Minibinder design against a YlxR domain-containing protein

Arginine is the signature residue of this site on the YlxR domain-containing protein from Actinomycetes, recurring across its strands, loops and helices. Every structure here is modelled, and every verdict on binding is a prediction drawn from that model, not a measurement.

Target sequence: MVPVRTCIGSRRRASRSSLLRVVALSDGRVVADPKAVMPGRGAWLTPTVDAYDLAVKRRAFRRALRLDRDPDTSAVLDHIVGLPETTTERPDMTEQAERLMDN

Starting binder, 91 residues: SKLKELIEDLAILIIELLDVQEDNHIPNIEELLEIMEYLFDKGDDYDLKLLKEMIEFSKELFEFHKENGIDEVEDAEKIIKEAEKYLKENQ

This is the structural model for those sequences.
């Protein structure tokens, strides 16, 4: 069974593999980490505009990522609205290829 | 408002505490998840009663972590104490 996490926006639970990891950069921006490989503290978000909007409304990014002020989260929204353009890596490996770092 | 801020901070804390408990295969997780869902179903109509209930649940979860040697959630005690101070000053 895959790990379950709670979306910081909608507060709904889902498998970790169905959620988008988000991470704060040192410059105070929050970015998407769809392969869940970036270092640092992360949080989990359902990859929908509705969940994103709830996270902003609830100021969840700041608290979950241990930030002093509300961050710039526009890169996360940009990723969500462009999800069909996100692709897996190489064709000789299936799109379902296991990522050791994420597990 | 300060009240809303504290309730939102506790919501994130509760999420984090329960995620860690679930990863550690803690018994009674289903009952704890029902309590979390009850608290989160209040929407954005935050009041001191909700704050008090969230403080009590957060403390229960945190005490369980301490009893089991789990110290994975940063700032848990600080967040709880800050919320308790506000409740005491405003009830």
């Amino acid at each position: 069974m895959v790990p379950v996490r709670t979306c910081i926006g909608s507060r709904r639970r889902a498998s970790r593999s169905s959620l988008l990891r988000v991470v704060a950069l040192s410059d105070g921006r929050v970015v998407a980490d769809p392969k869940a490989v970036m270092p640092g503290r992360g949080a989990w978000l359902t990859p929908t505009v509705d969940a994103y909007d709830l996270a902003v409304k609830r100021r969840a990014f700041r608290r979950a990522l241990r930030l002093d002020r509300d961050p710039d989260t526009s890169a996360v929204l940009d990723h969500i609205v462009g999800l069909p353009e996100t692709t897996t890596e190489r064709p000789d490996m299936t799109e379902q290829a296991e990522r050791l770092m994420d597990n | 408002s300060k009240l809303k801020e504290l309730i939102e901070d506790l919501a994130i804390l509760i999420i984090e505490l329960l995620d860690v408990q679930e990863d550690n295969h803690i018994p009674n997780i289903e009952e704890l998840l029902e309590i979390m869902e009850y608290l989160f179903d209040k929407g954005d109509d935050y009041d001191l009663k909700l704050l008090k209930e969230m403080i009590e649940f957060s403390k229960e979860l945190f005490e369980f972590h301490k009893e089991n040697g789990i110290d994975e959630v940063e700032d848990a005690e600080k967040i709880i104490k800050e919320a308790e101070k506000y409740l005491k000053e405003n009830q």

The binder meets the target mainly through its first helix, with help from the second helix and two loops. All substitutions are in the binder, and each design is built on and compared with the best design so far, initially the starting one.

Ile12Trp/Glu22Phe/Phe40Asn alters three contacts: Ile12 nestles among target Ile8, Ala60, Arg63 and Ala64, Glu22 pairs with target Arg13, and Phe40 leans on target Arg11. Carrying these, the binder is predicted to attach far less firmly. No reliable pose emerges. Tryptophan may be too bulky for its niche, though the other changes could also be responsible.

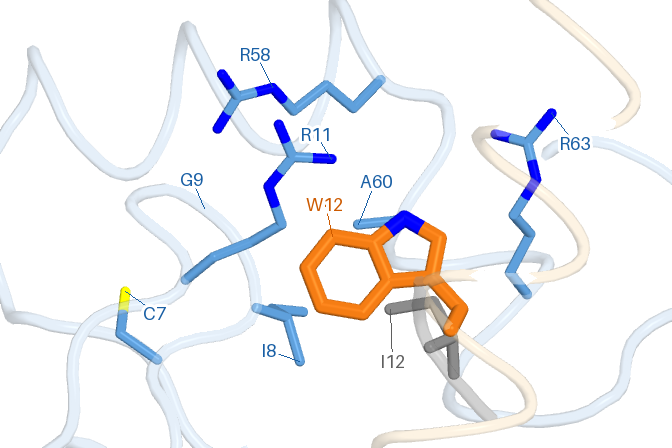
Ile12Trp near target Ile8, Ala60 and Arg63, with the old side chain gray, the new one orange and target residues blue. Dashes in these pictures mark polar contacts in a single prediction; the text follows the consensus of the predictions, so the two can differ.

Glu16Gln/Asp19Glu/Glu22Phe/Glu74Lys changes four acids. Glu16 and Glu74 form salt bridges to target Arg41, and both also contact target Arg66; Asp19 lies against target Arg5, and Glu22 pairs with target Arg13. The model expects binding to fall sharply. The binder's placement becomes uncertain, plausibly because so much charge pairing disappears at once.

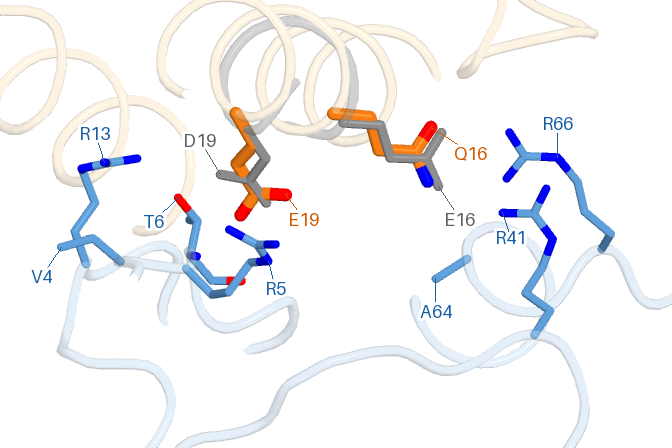
Asp19Glu and Glu16Gln, overlaid on the earlier pose, near target Arg5, Arg41 and Arg66.

In Ala11Asp/Ile12Glu/Asp71Lys/Glu74Val, Ala11 only grazes target Arg11, Ile12 fills its niche, Asp71 has no lasting partner, and Glu74 engages target Arg41 and Arg66. This binder is predicted to stick far worse than the best design so far, with no dependable pose. Putting a carboxylate against nonpolar side chains at position 12 is one likely cost.

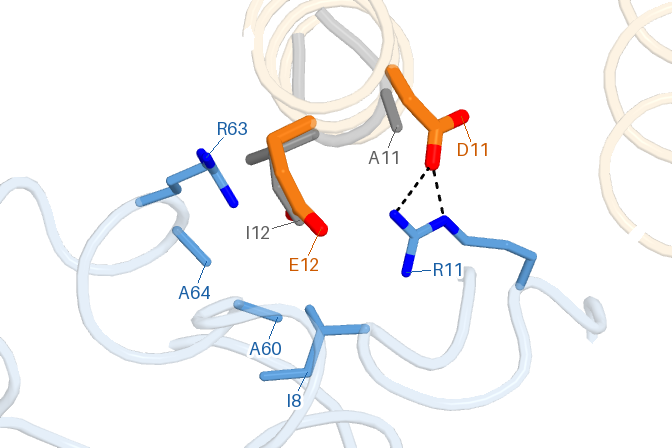
Ile12Glu and Ala11Asp near target Ile8, Arg11 and Ala64.

Glu8Gln replaces a first-helix acid that forms a salt bridge with target Arg11 and rests against target Arg58. Carrying it, the binder is expected to bind far worse. The model cannot place it with confidence. Glutamine keeps roughly the same shape without the charge, which suggests that the charge matters here.

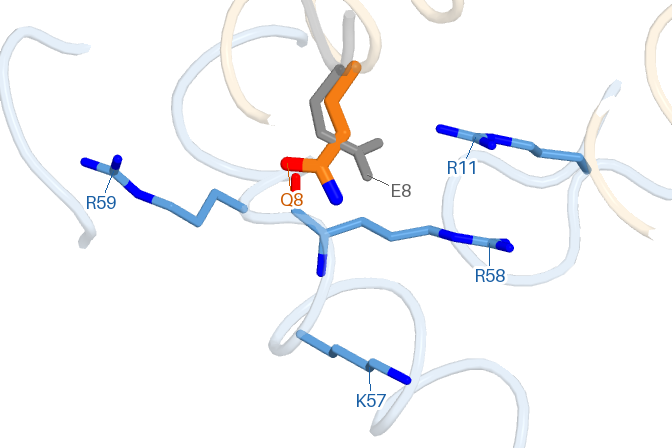
Glu8Gln, overlaid on the earlier pose, near target Arg11 and Arg58.

Glu8Ala/Asp9Glu/Asp19Ser/Asp44Glu changes the partners of target Arg11, Arg63, Arg5 and Lys57, respectively. It may render the binder far less potent at binding, by prediction. No clear pose results. Two acids are lost and two lengthened, so no single cause can be assigned.

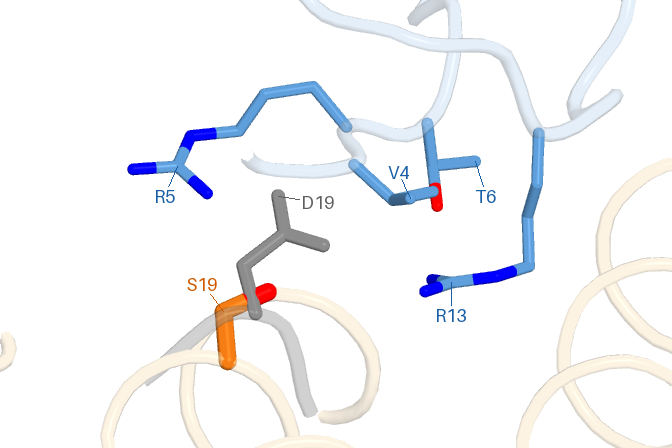
Asp19Ser, overlaid on the earlier pose, near target Arg5 and Thr6.

Ile12Leu exchanges the residue among target Ile8, Ala60, Arg63 and Ala64 for its isomer. The binder is predicted to attach less firmly. Leucine reaches the same neighbours, so the contacts do not explain the loss; isoleucine's branch nearer the backbone may simply fit better.

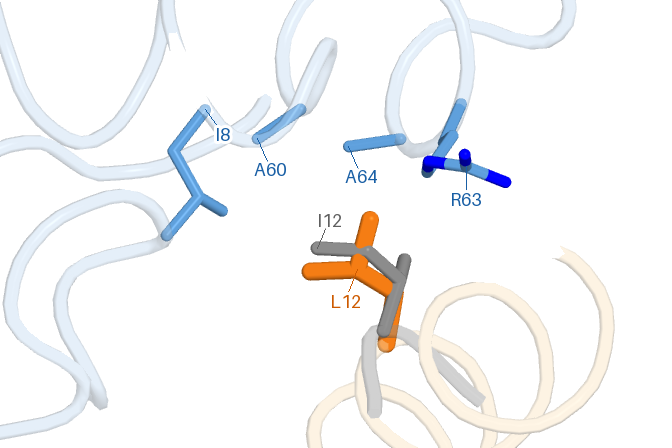
Ile12Leu among target Ile8, Ala60, Arg63 and Ala64.

Ile15Arg/Glu22Gly/Asp23Glu/Met36Gln affects the side facing the target's strands, where Ile15 covers target Thr6, Asp23 pairs with target Arg5, and Glu22 and Met36 meet target Arg13. The model expects binding to fall steeply and finds no trustworthy pose. A new arginine may be repelled by this positive surface, and glycine may loosen the helix.

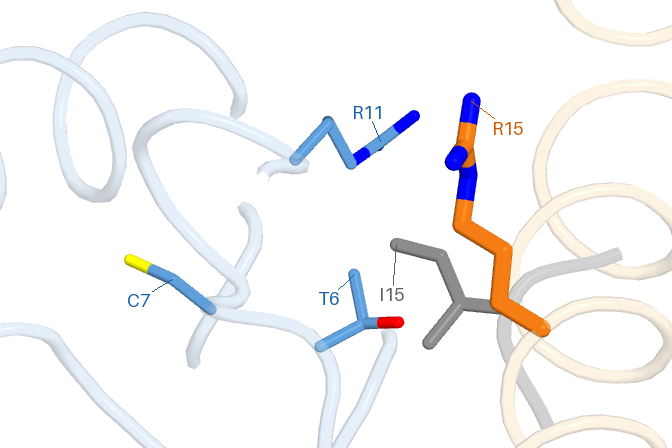
Ile15Arg near target Thr6, Cys7 and Arg11.

Lys4Glu reverses the charge of a first-helix residue that just brushes target Lys57. The binder bearing it is predicted to stick better, and it becomes the best design so far. Glu4 finds no steady partner, but a backbone hydrogen bond appears between binder Glu5 and target Arg63. The benefit probably comes from trading repulsion for attraction near a positive surface.

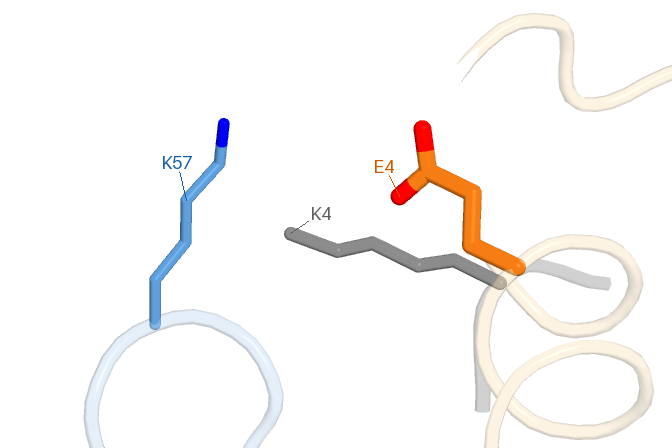
Lys4Glu near target Lys57.

In Leu33Ala/Phe62His/Glu67Lys, Leu33 of the second helix rests on target Arg13, while the two third-helix residues make no regular contact. Carrying these, the binder is expected to bind better, and all three are kept alongside Glu4. Ala33 still touches target Arg13 and the others remain unengaged, leaving the gain unexplained by contacts.

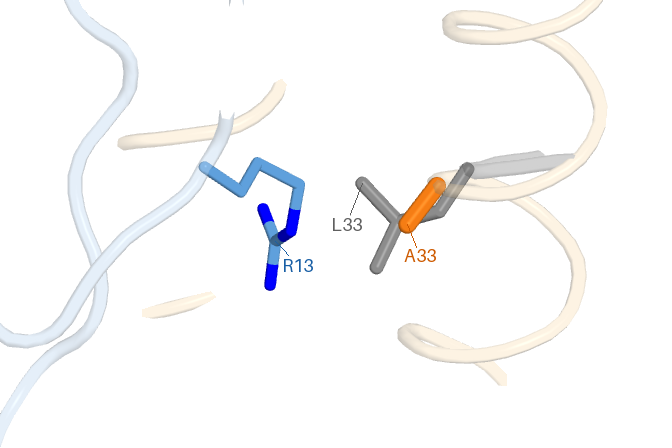
Leu33Ala beside target Arg13.

Val20Ile/Glu63Lys/Glu74Lys changes three residues without steady target contacts; Glu74 no longer holds its starting salt bridge in the current model. The prediction is a less potent binder. The new side chains also stay unengaged, although binder Asp19 gains a hydrogen bond to target Thr6. The shift toward positive charge may contribute, but nothing isolates it.

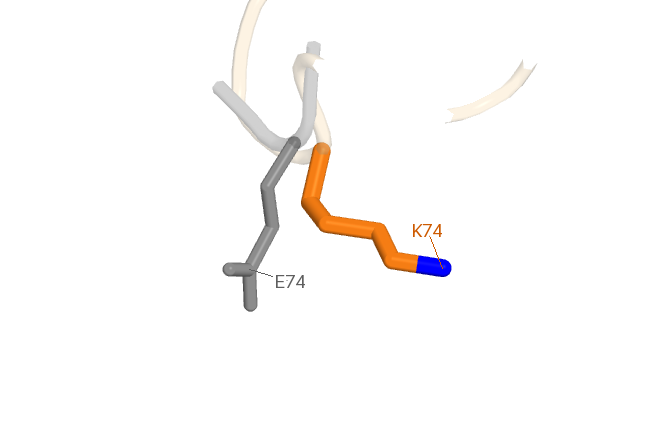
Glu74Lys, with no target residue close enough to draw.

Ile15Leu changes the first-helix residue covering target Thr6. The binder is predicted to attach far less firmly. Yet leucine touches both target Thr6 and Ile8, and binder Asp19 again hydrogen-bonds to target Thr6. Extra contacts need not mean a better fit, and leucine's different branching may sit awkwardly here.

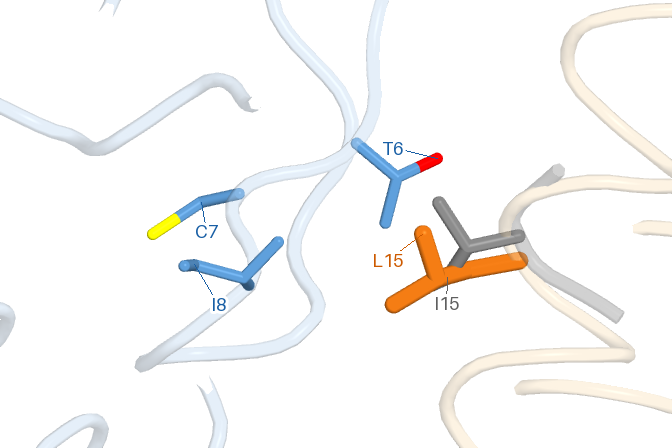
Ile15Leu near target Thr6, Cys7 and Ile8.

Glu8Arg/Asp9Arg/Glu16Leu/Ala33Pro replaces the acids paired with target Arg11, Arg63, Arg41 and Arg66, plus the alanine against target Arg13. The model expects binding to drop heavily and settles on no credible pose. Arginines facing arginines should repel, and proline may distort the second helix.

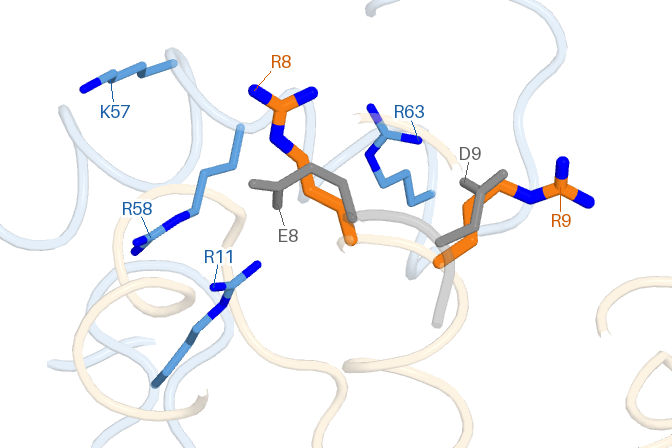
Glu8Arg and Asp9Arg, overlaid on the earlier pose, near target Arg11, Arg58 and Arg63.

Glu8Ala/Ile15Phe/Phe40Leu/Tyr46Met changes Ile15, over target Thr6, and three partners of target Arg11: Glu8 by salt bridge, Phe40 by packing and Tyr46 by hydrogen bond. This binder is predicted to stick worse. Ala8 retains only target Arg63, and Met46 disengages. Phe15 reaches target Thr6 and Arg11, Leu40 still meets target Arg11, and binder Asp41 now pairs with target Arg12. These contacts apparently cannot replace the lost polar bonds.

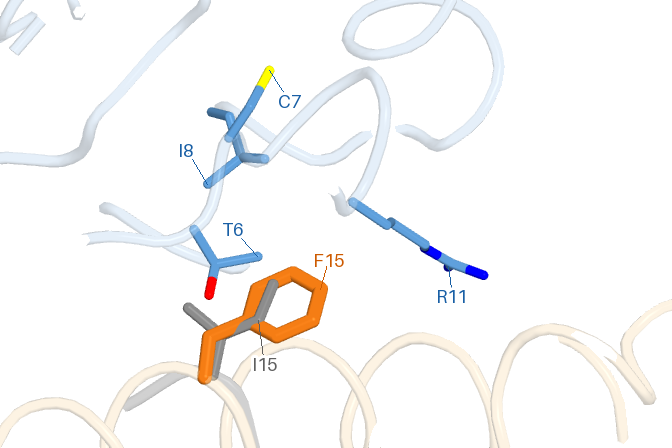
Ile15Phe near target Thr6, Ile8 and Arg11.

In Ile12Gln/Ala33Glu/Leu39Ile, Ile12 sits against target Ile8, Arg63 and Ala64, Ala33 meets target Arg13, and Leu39 has no regular partner. The binder is expected to bind far worse, with no convincing pose. A polar side chain in the nonpolar niche is a likely cause, consistent with the other losses involving position 12.

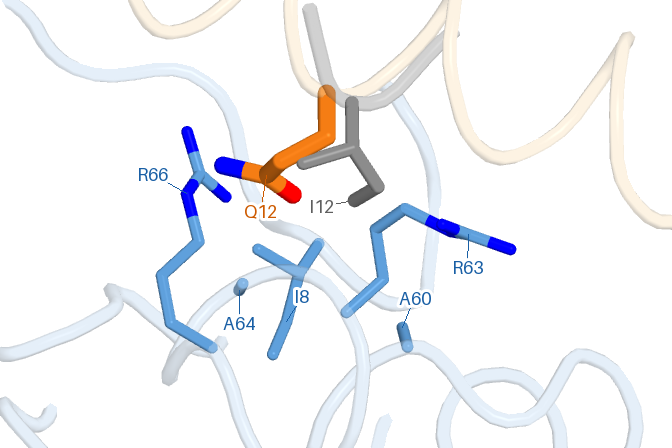
Ile12Gln near target Ile8, Arg63 and Ala64.

Glu8Asn/Ile15Ser/Ala33Gln/Phe40Asp changes the residues against target Arg11, Thr6, Arg13 and Arg11 again, in that order. By prediction, it renders the binder less potent. Asn8 hydrogen-bonds to target Arg11 and the backbone of target Arg58, Ser15 still touches target Thr6, and Asp40 pairs with target Arg12. However, binder residues 22, 33 and 36 all release target Arg13, which may outweigh the new bonds. As with Ala8, a pose survives, so the charge at position 8 seems helpful without being indispensable.

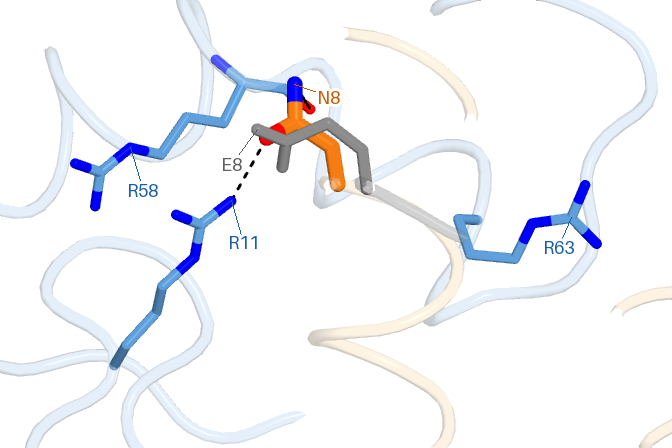
Glu8Asn near target Arg11, Arg58 and Arg63.

Asp9Asn/Ile15Leu/Met36Gly/Phe40Leu alters Asp9's salt bridge to target Arg63, Ile15 on target Thr6, Met36 across target Thr6 and Arg13, and Phe40 on target Arg11. The binder is predicted to attach much less firmly. Asn9 makes only a hydrogen bond, Gly36 loses contact, Leu40 stays on target Arg11, and Leu15 again adds target Ile8. Ile15Leu causes a large predicted loss alone, so it could account for this one.

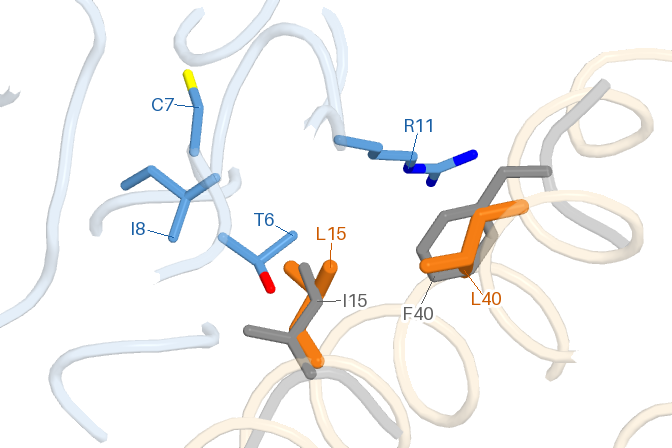
Ile15Leu and Phe40Leu near target Thr6, Ile8 and Arg11.

Asn24His/Ile26Leu/Met54Tyr/Glu74Lys changes residues in the first helix, third helix and loops, none steadily touching the target. The model expects binding to rise, and all four are carried forward. Tyr54 just grazes target Arg11 and the rest stay unengaged, so the contacts offer little explanation. Glu74Lys also occurs in losing designs and cannot be credited alone.

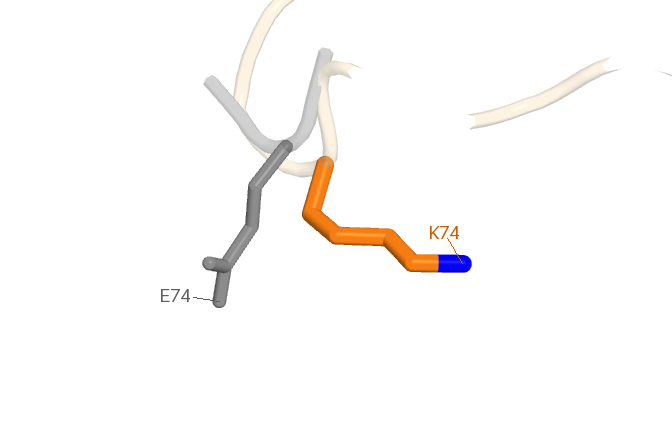
Glu74Lys, with no target residue near enough to show.

The best design overall carries Lys4Glu/Asn24His/Ile26Leu/Leu33Ala/Met54Tyr/Phe62His/Glu67Lys/Glu74Lys. It has a confidently modelled interface and is predicted to bind far better than the start.

Final sequence: SKLEELIEDLAILIIELLDVQEDHHLPNIEELAEIMEYLFDKGDDYDLKLLKEYIEFSKELHEFHKKNGIDEVKDAEKIIKEAEKYLKENQ

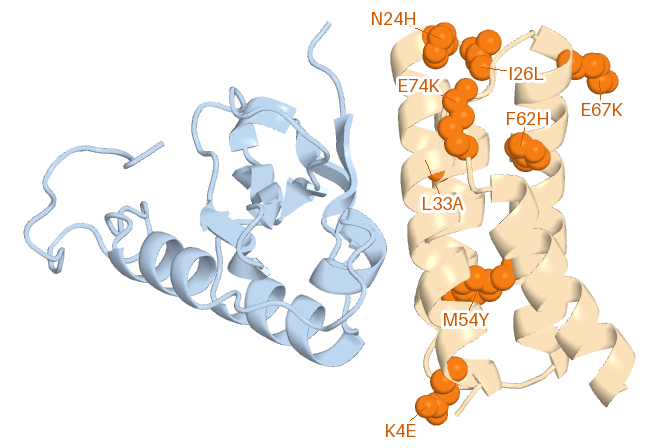
The final complex, with the target pale blue, the binder pale orange and the changed side chains as orange spheres.

The predictions favor an acidic first helix with a precisely shaped nonpolar centre. In the final model, binder Glu5 pairs with target Arg59, Arg62 and Arg63; Glu8 with target Arg11 and Arg58; Asp9 with target Arg63; Glu16 with target Arg41 and Arg66; Asp19 and Asp23 with target Arg5; and Glu22 with target Arg13. Loop residue Asp75 also pairs with target Arg66. Single substitutions support glutamate at binder positions 4 and 8, and isoleucine at 12, against target Ile8, Arg63 and Ala64, and at 15, against target Thr6. On the second helix, nonpolar Met36 and Phe40 lie along target Arg13 and Arg11, and alanine suffices at 33.

The predictions disfavor neutralizing Glu8 or replacing either isoleucine, even with leucine. Combined substitutions also argue, less directly, against positive charges on the binding face, bulky or polar residues at 12, and glycine or proline in the contacting helices. Positions at the rim or away from the target offer the most room for predicted gains.